Tuning a minibinder against a SiaC family protein

A serine in a helix, offering both its hydroxyl and its backbone for hydrogen bonds, lies at the heart of this site on a bacterial SiaC family regulatory phosphoprotein domain-containing protein. Around it are aromatic side chains, a methionine and an acidic patch.

The target sequence is: MTRFSVQATSSSPHIEFDPETMSFEIKGESYPENCWAFYGPMFDWLETFFSGINGDRVEINMEILYFNSSSSKTFMDFFDMLDDQAEQGNNIVVNWRYHEENESAMECGEEFMEDVSCIKFNLVEFNDESEC

The starting 91-residue minibinder is: SKTLAELARELLEEAVKENARVKARYRGWMVDVVYDSEEDLTIIEAFSRKYRELFSISRRKGKLSGESSIPVDKFSPEVKEAFEEVLKLFN

In silico complex, binder last:
Amino acid sequence: MTRFSVQATSSSPHIEFDPETMSFEIKGESYPENCWAFYGPMFDWLETFFSGINGDRVEINMEILYFNSSSSKTFMDFFDMLDDQAEQGNNIVVNWRYHEENESAMECGEEFMEDVSCIKFNLVEFNDESEC
Amino acid sequence: SKTLAELARELLEEAVKENARVKARYRGWMVDVVYDSEEDLTIIEAFSRKYRELFSISRRKGKLSGESSIPVDKFSPEVKEAFEEVLKLFN
Repeated sequence: MTRFSVQATSSSPHIEFDPETMSFEIKGESYPENCWAFYGPMFDWLETFFSGINGDRVEINMEILYFNSSSSKTFMDFFDMLDDQAEQGNNIVVNWRYHEENESAMECGEEFMEDVSCIKFNLVEFNDESEC
Repeated sequence: SKTLAELARELLEEAVKENARVKARYRGWMVDVVYDSEEDLTIIEAFSRKYRELFSISRRKGKLSGESSIPVDKFSPEVKEAFEEVLKLFN
């Protein structure tokens, strides 16, 4: 299965899902004009990917600086899909990365963590020094 | 205590003043407002975490449109009331 790759724009994140390493990344800002059009292909790819794995560990690294309400709804749908996969026996880990000064992202991450049940959801704070 | 529509109105005033996108979180809601004078675009989106229901109301160059996560007549009563109140901001 080929990797899923989307180049970031000013309003939509970089997405890089590598099925060989089982390491997935979503990074940037998310307020696309049509959230369904942007994320639909990602969900289609994920349906195929998850149909082909069993008992595997998948790590998702998310670092979203800003996102709108429709993206927030999309992320809840994404986590619902991941929860289903964890319930089926896959080891799903989400690392929600946020800058220490980004209180909005931190608070949203806390809310997402409360909403999930089967996946491991980690809140990962960083600062400019920890990036070096 | 502030209603969702009162919050959306305040955010809309701020978005228009700044010609920008603004957002706030309040009592389990996330509300985003966009104003872009060049595109003659206004968007108000609201998402309820409690009910997992979302609506978006926009006007672009005078044309009003809307989207929702489920049919509006099936919204939880609280969300339906919020939708109807926010829709009035476009009149």

All structures and outcomes here are unverified predictions from a structural model, not measurements. Each trial mutates the parent sequence, the best binder up to that point.

Q: Will R25E/F47V let the binder engage the target more strongly?

A: No, far less strongly, the model predicts. Binder R25 forms salt bridges with target E107 and E111, while F47 rests against target S69, K73 and M76. The variant cannot be placed reliably. Charge repulsion, lost packing or both could be responsible.

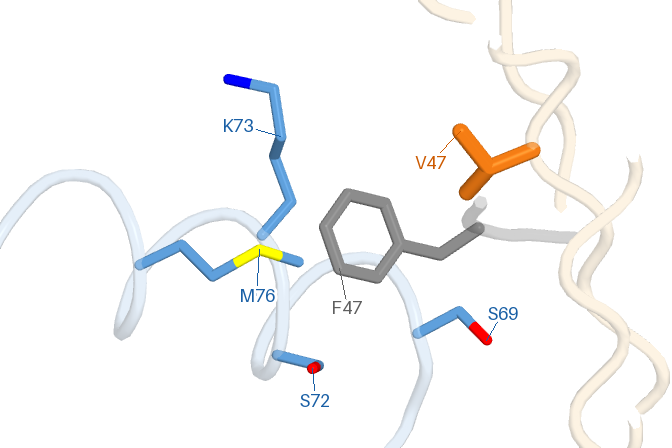
F47V near target S69, S72, K73 and M76, with the old side chain gray, the new one orange and target residues blue. Dashes in these pictures mark polar contacts in a single prediction; a bond that most other predictions lack is treated as absent in the text.

Q: What happens to binding when the binder carries R49H/R52K?

A: Predicted binding deteriorates sharply. Binder loop residue R49 pairs with target E111, E114 and D115, and nearby R52 with target D80. No dependable complex emerges. Shorter side chains, one mostly uncharged, may serve this acidic patch poorly, though their separate effects are unknown.

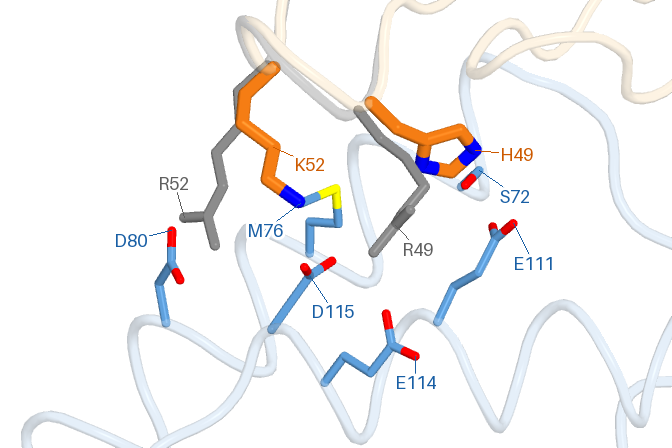
R49H/R52K overlaid on the parent's pose, near target M76, D80, E111, E114 and D115.

Q: Does R21Q improve binding, or is it a liability?

A: Neither; it is predicted to be neutral, and the parent sequence stays. On the binder's first strand, arginine touches and hydrogen-bonds to target Y31. Glutamine does the same with target Y66, apparently an even trade.

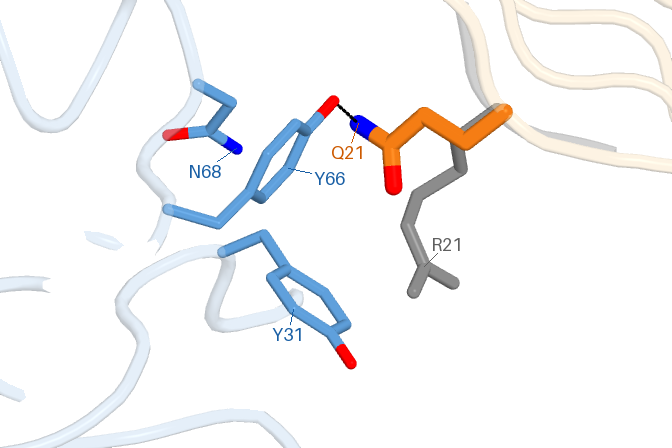
R21Q beside target Y31, Y66 and N68.

Q: If we introduce F47Y, should we expect the binder to improve?

A: No, expect a large decline. Phenylalanine on the binder's third strand meets target S69, K73 and M76, whereas tyrosine yields no convincing arrangement. Its added hydroxyl may be hard to fit or bury there.

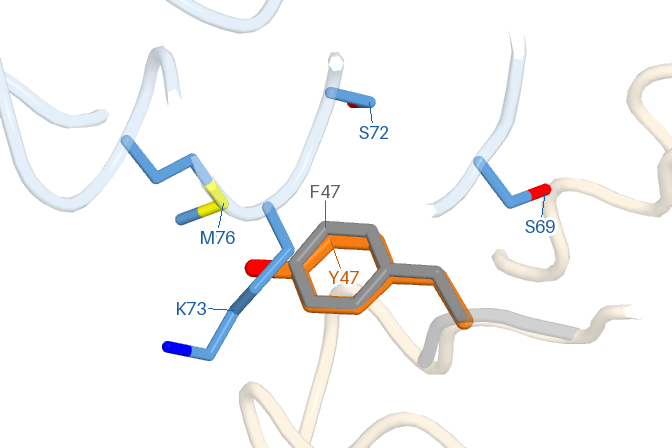
F47Y overlaid on the parent's pose, near target S69, S72, K73 and M76.

Q: Could you tell me whether K23Q improves affinity for the target?

A: Yes, predicted affinity improves greatly, and K23Q joins the parent sequence. On the first strand, glutamine keeps lysine's contact with target Y66 and its hydrogen bond to the target F67 backbone, but loses the bond to target S104. Binder M30 trades target N68 for S72. These contacts do not explain the gain; perhaps a neutral amide costs less to bury than a charge.

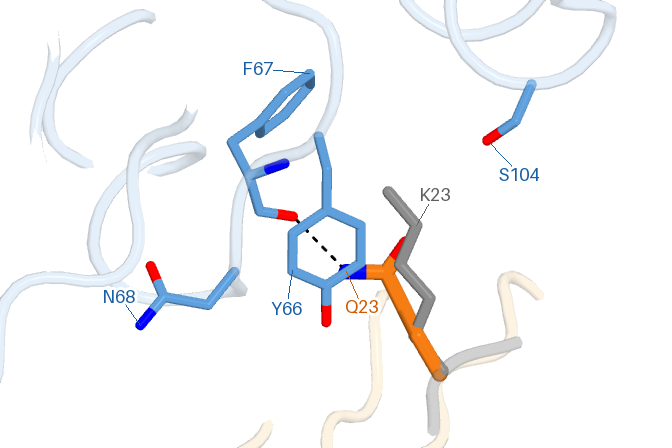
K23Q beside target Y66, F67, N68 and S104.

Q: How would D32E change the binder's engagement with the target?

A: It weakens modelled engagement. Aspartate on the second strand hydrogen-bonds to target Y66 and to both the side chain and backbone of target S69, the central serine. Glutamate keeps the tyrosine bond but loses both serine bonds, suggesting it is one carbon too long.

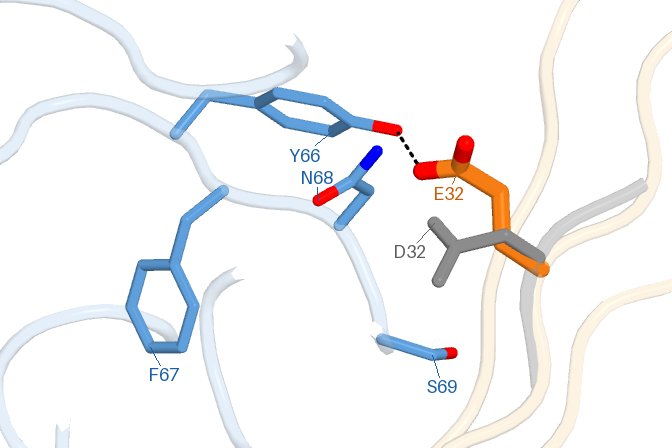
D32E beside target Y66, F67, N68 and S69.

Q: Will R49L/R60V let the binder engage the target more strongly?

A: No, it is expected to engage far less strongly. Leucine touches target M76 and E111 but cannot keep the salt bridges to E114 and D115. Valine, on the fourth strand, gives up a bridge to target E33. Binder R52 picks up target D115, but that seems too little compensation.

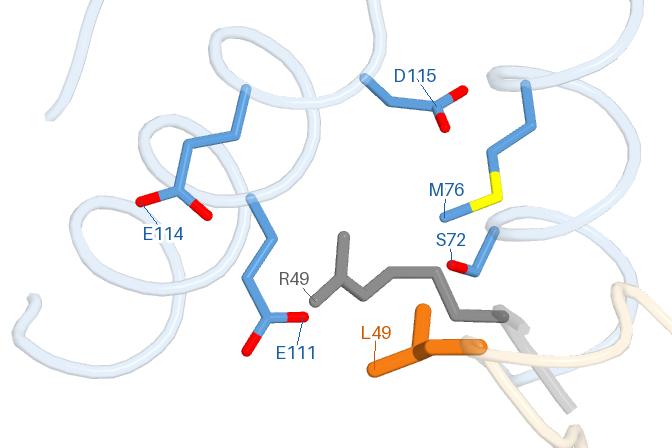
R49L near target M76, E111, E114 and D115.

Q: What happens to binding when the binder carries E45H/F47Y?

A: Computed binding deteriorates greatly. On the third strand, E45 lies against target S69 and S70 and hydrogen-bonds to the latter's backbone; histidine only grazes S69. Tyrosine loses contact with target M76. Since F47Y is damaging alone, histidine's share is uncertain.

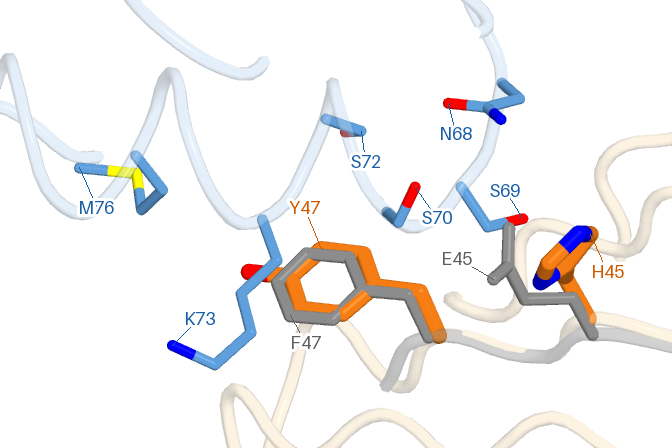
E45H/F47Y near target S69, S70, K73 and M76.

Q: Does R21M improve binding, or is it a liability?

A: It is a predicted liability. Methionine touches target Y31 and Y66, as arginine does in this parent sequence. However, binder D32 loses its hydrogen bond to target Y66, so the cost may be indirect.

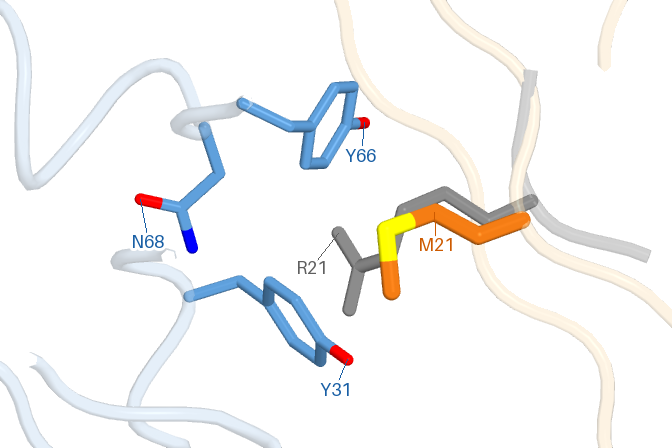
R21M beside target Y31, Y66 and N68.

Q: If we introduce R25K/E45T, should we expect the binder to improve?

A: No, expect a decline. Lysine keeps the salt bridge to target E111 but drops E107. Threonine scarcely reaches target S69 and S70 and loses the backbone hydrogen bond. Either loss could matter.

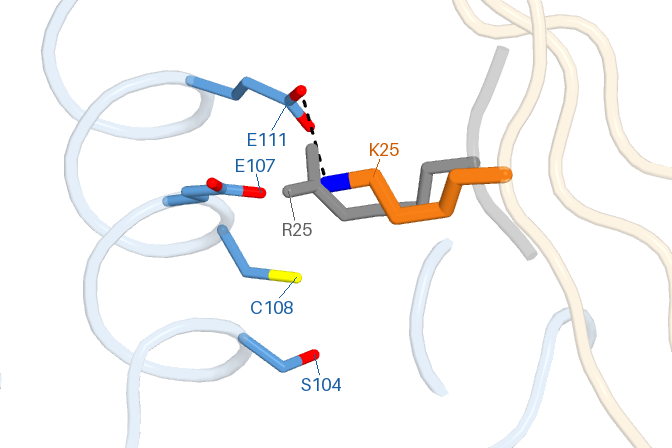
R25K near target S104, E107, C108 and E111.

Q: Could you tell me whether R21H improves this binder's affinity?

A: No, predicted affinity drops. Histidine retains target Y31 but loses Y66, and binder D32 again loses its bond to that tyrosine. The harmless R21Q preserves this bond, which suggests that it matters.

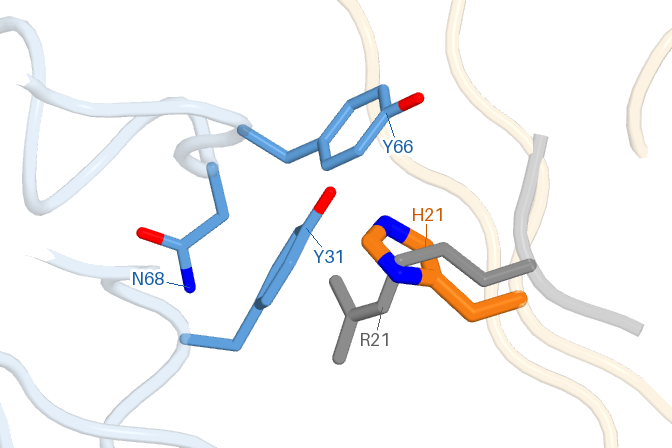
R21H beside target Y31, Y66 and N68.

Q: How would R25Y change the binder's engagement with the target?

A: It greatly weakens predicted engagement. From the first strand, tyrosine still touches target C108, and it hydrogen-bonds to E111, but the salt bridges to E107 and E111 disappear. A bulky neutral ring seems a poor match for these acids.

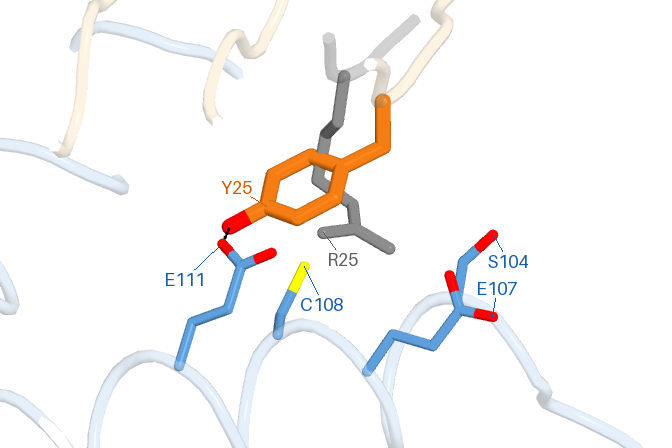
R25Y near target S104, E107, C108 and E111.

Q: Will R49D let the binder engage the target more strongly?

A: No, far less strongly, according to the model, which finds no trustworthy complex. Aspartate puts a negative charge where arginine pairs with target E114 and D115, probably turning attraction into repulsion.

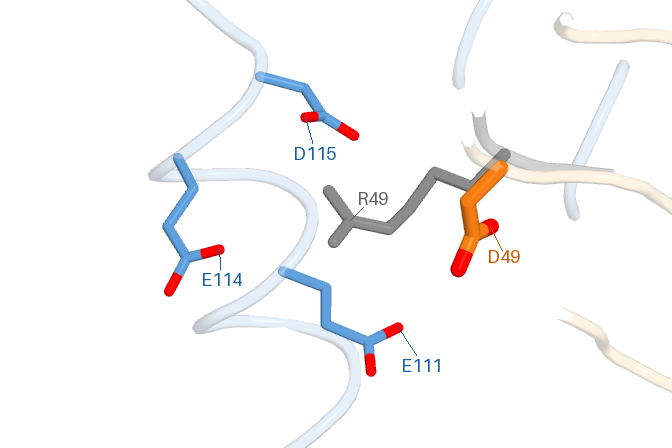
R49D overlaid on the parent's pose, near target E111, E114 and D115.

Q: What happens to binding when the binder carries R49Q?

A: Modelled binding deteriorates sharply. Glutamine touches target M76 and hydrogen-bonds to E111, but the bridges to E114 and D115 are gone. Polarity alone seems insufficient at this position.

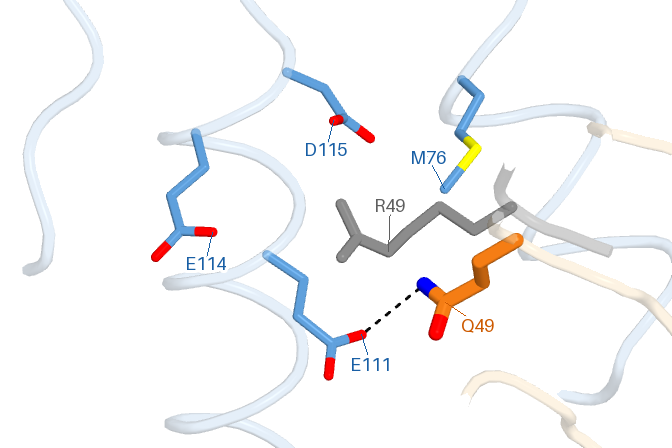
R49Q near target M76, E111, E114 and D115.

Q: Does F47L improve binding, or is it a liability?

A: It improves predicted binding and joins the parent sequence. Leucine keeps target S72, K73 and M76 while releasing S69, and binder R52 gains a salt bridge to target D115. A somewhat smaller hydrophobic group may sit more comfortably against this helix than either aromatic ring.

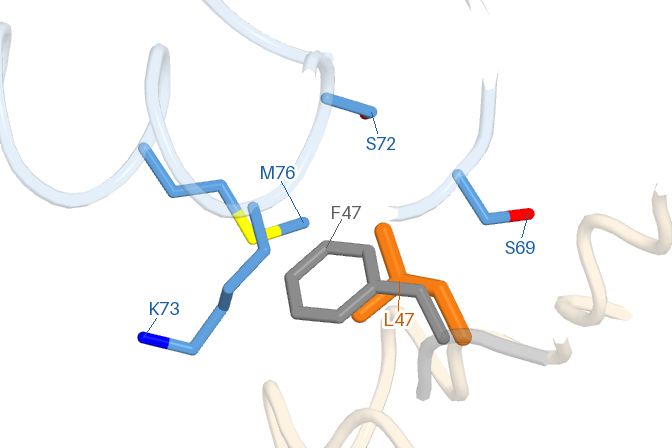
F47L near target S69, S72, K73 and M76.

Q: If we introduce D32P, should we expect the binder to improve?

A: No, expect a steep decline. The binder has no reliable placement. Proline cannot reproduce aspartate's hydrogen bonds to target Y66 and S69 and, lacking a backbone NH, may also distort the strand.

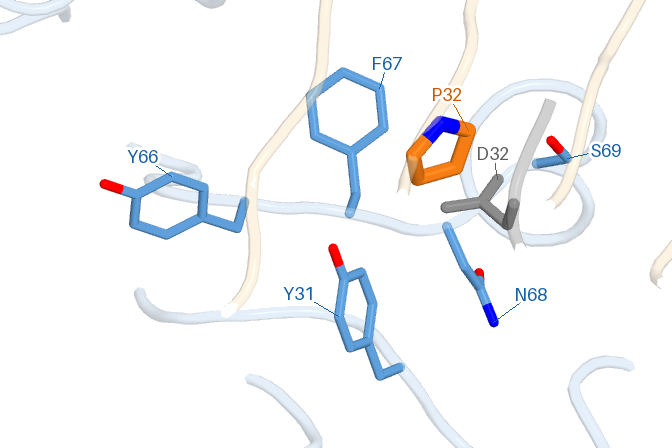
D32P near target Y31, Y66, N68 and S69.

Q: Could you tell me whether R25V improves affinity?

A: No, computed affinity drops. In this parent sequence, arginine's only steady contact is with target C108, and valine makes none. Lost reach is a plausible cause, perhaps along with lost attraction to the nearby acids.

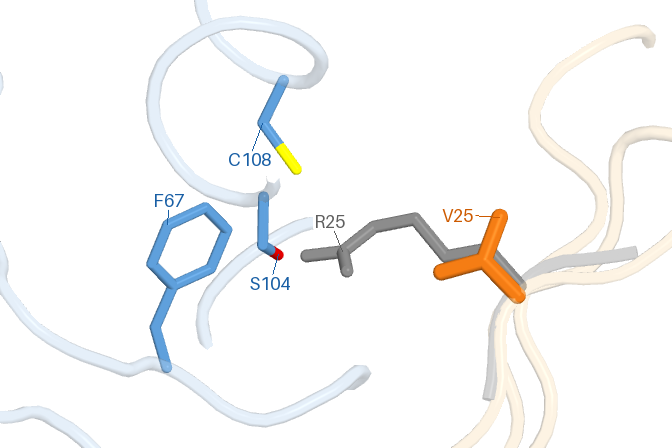
R25V near target F67, S104 and C108.

Q: How would Q23R change the binder's engagement with the target?

A: It is predicted to weaken engagement greatly. Glutamine's contacts with target Y66 and F67 vanish as the binder adopts a different pose, with arginine meeting target Y98, E110 and L123. As with lysine, a long, charged side chain seems to suit the original location poorly.

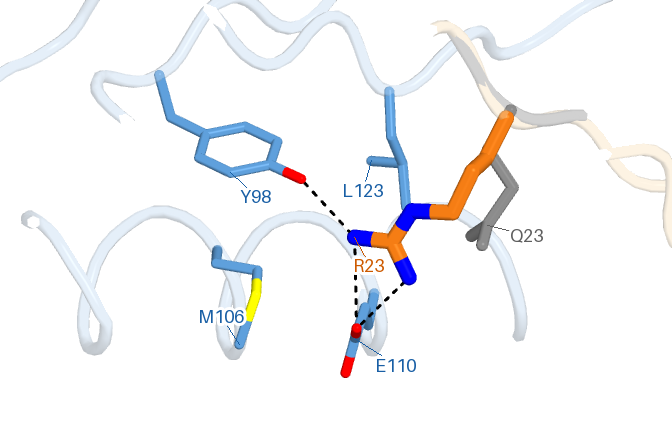
Q23R with the old binder overlaid on the new pose, near target Y98, M106, E110 and L123.

Q: Will L4I/S56I let the binder engage the target more strongly?

A: Yes, stronger engagement is predicted, and both mutations are kept. On the fourth strand, S56 has no lasting target contact, whereas isoleucine rests against target W36. Binder E45 also gains hydrogen bonds to target N68 and S70. Position 4, in the binder's first helix, makes no steady contact before or after. Hydrophobic packing against the tryptophan is a plausible explanation, but neither mutation is tested alone.

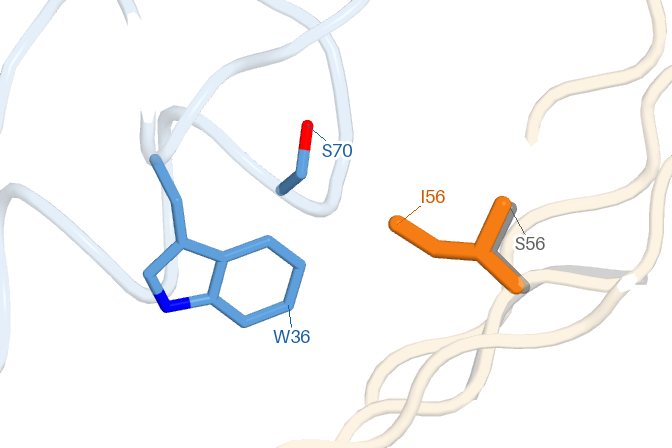
S56I beside target W36 and S70.

The best design overall carries L4I/K23Q/F47L/S56I and is predicted to bind far better than the start. Its sequence is: SKTIAELARELLEEAVKENARVQARYRGWMVDVVYDSEEDLTIIEALSRKYRELFIISRRKGKLSGESSIPVDKFSPEVKEAFEEVLKLFN

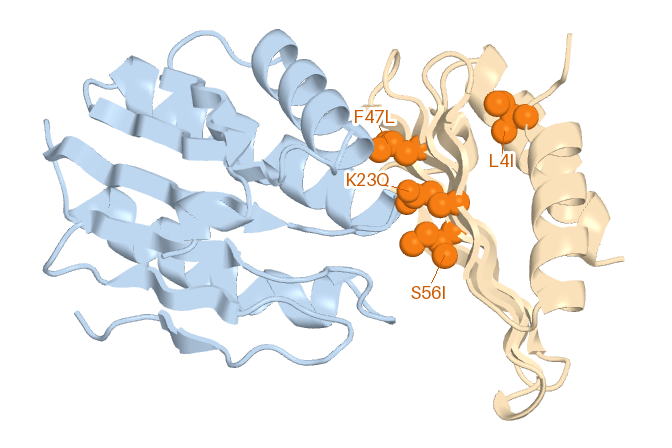
The final complex, with the target pale blue, the binder pale orange and side chains that differ from the start as orange spheres.

The predictions favor a binder sheet that meets the target's Y66 to S70 stretch with well-fitted polar groups: neutral glutamine at 23, short aspartate at 32 and probably glutamate at 45, alongside the backbone of binder M30. Arginine at 21 suits the target's tyrosines, and glutamine does as well in the starting design. Toward the target's acids, the predictions favor arginines at 25 and 49, and possibly at 52 and 60, which are changed only in pairs. They favor aliphatic side chains at 47, where leucine meets target M76, and probably at 56, where isoleucine meets target W36. They disfavor neutral or acidic replacements at 25 and 49, positive charge at 23, tyrosine at 47, methionine or histidine at 21, and glutamate or proline at 32.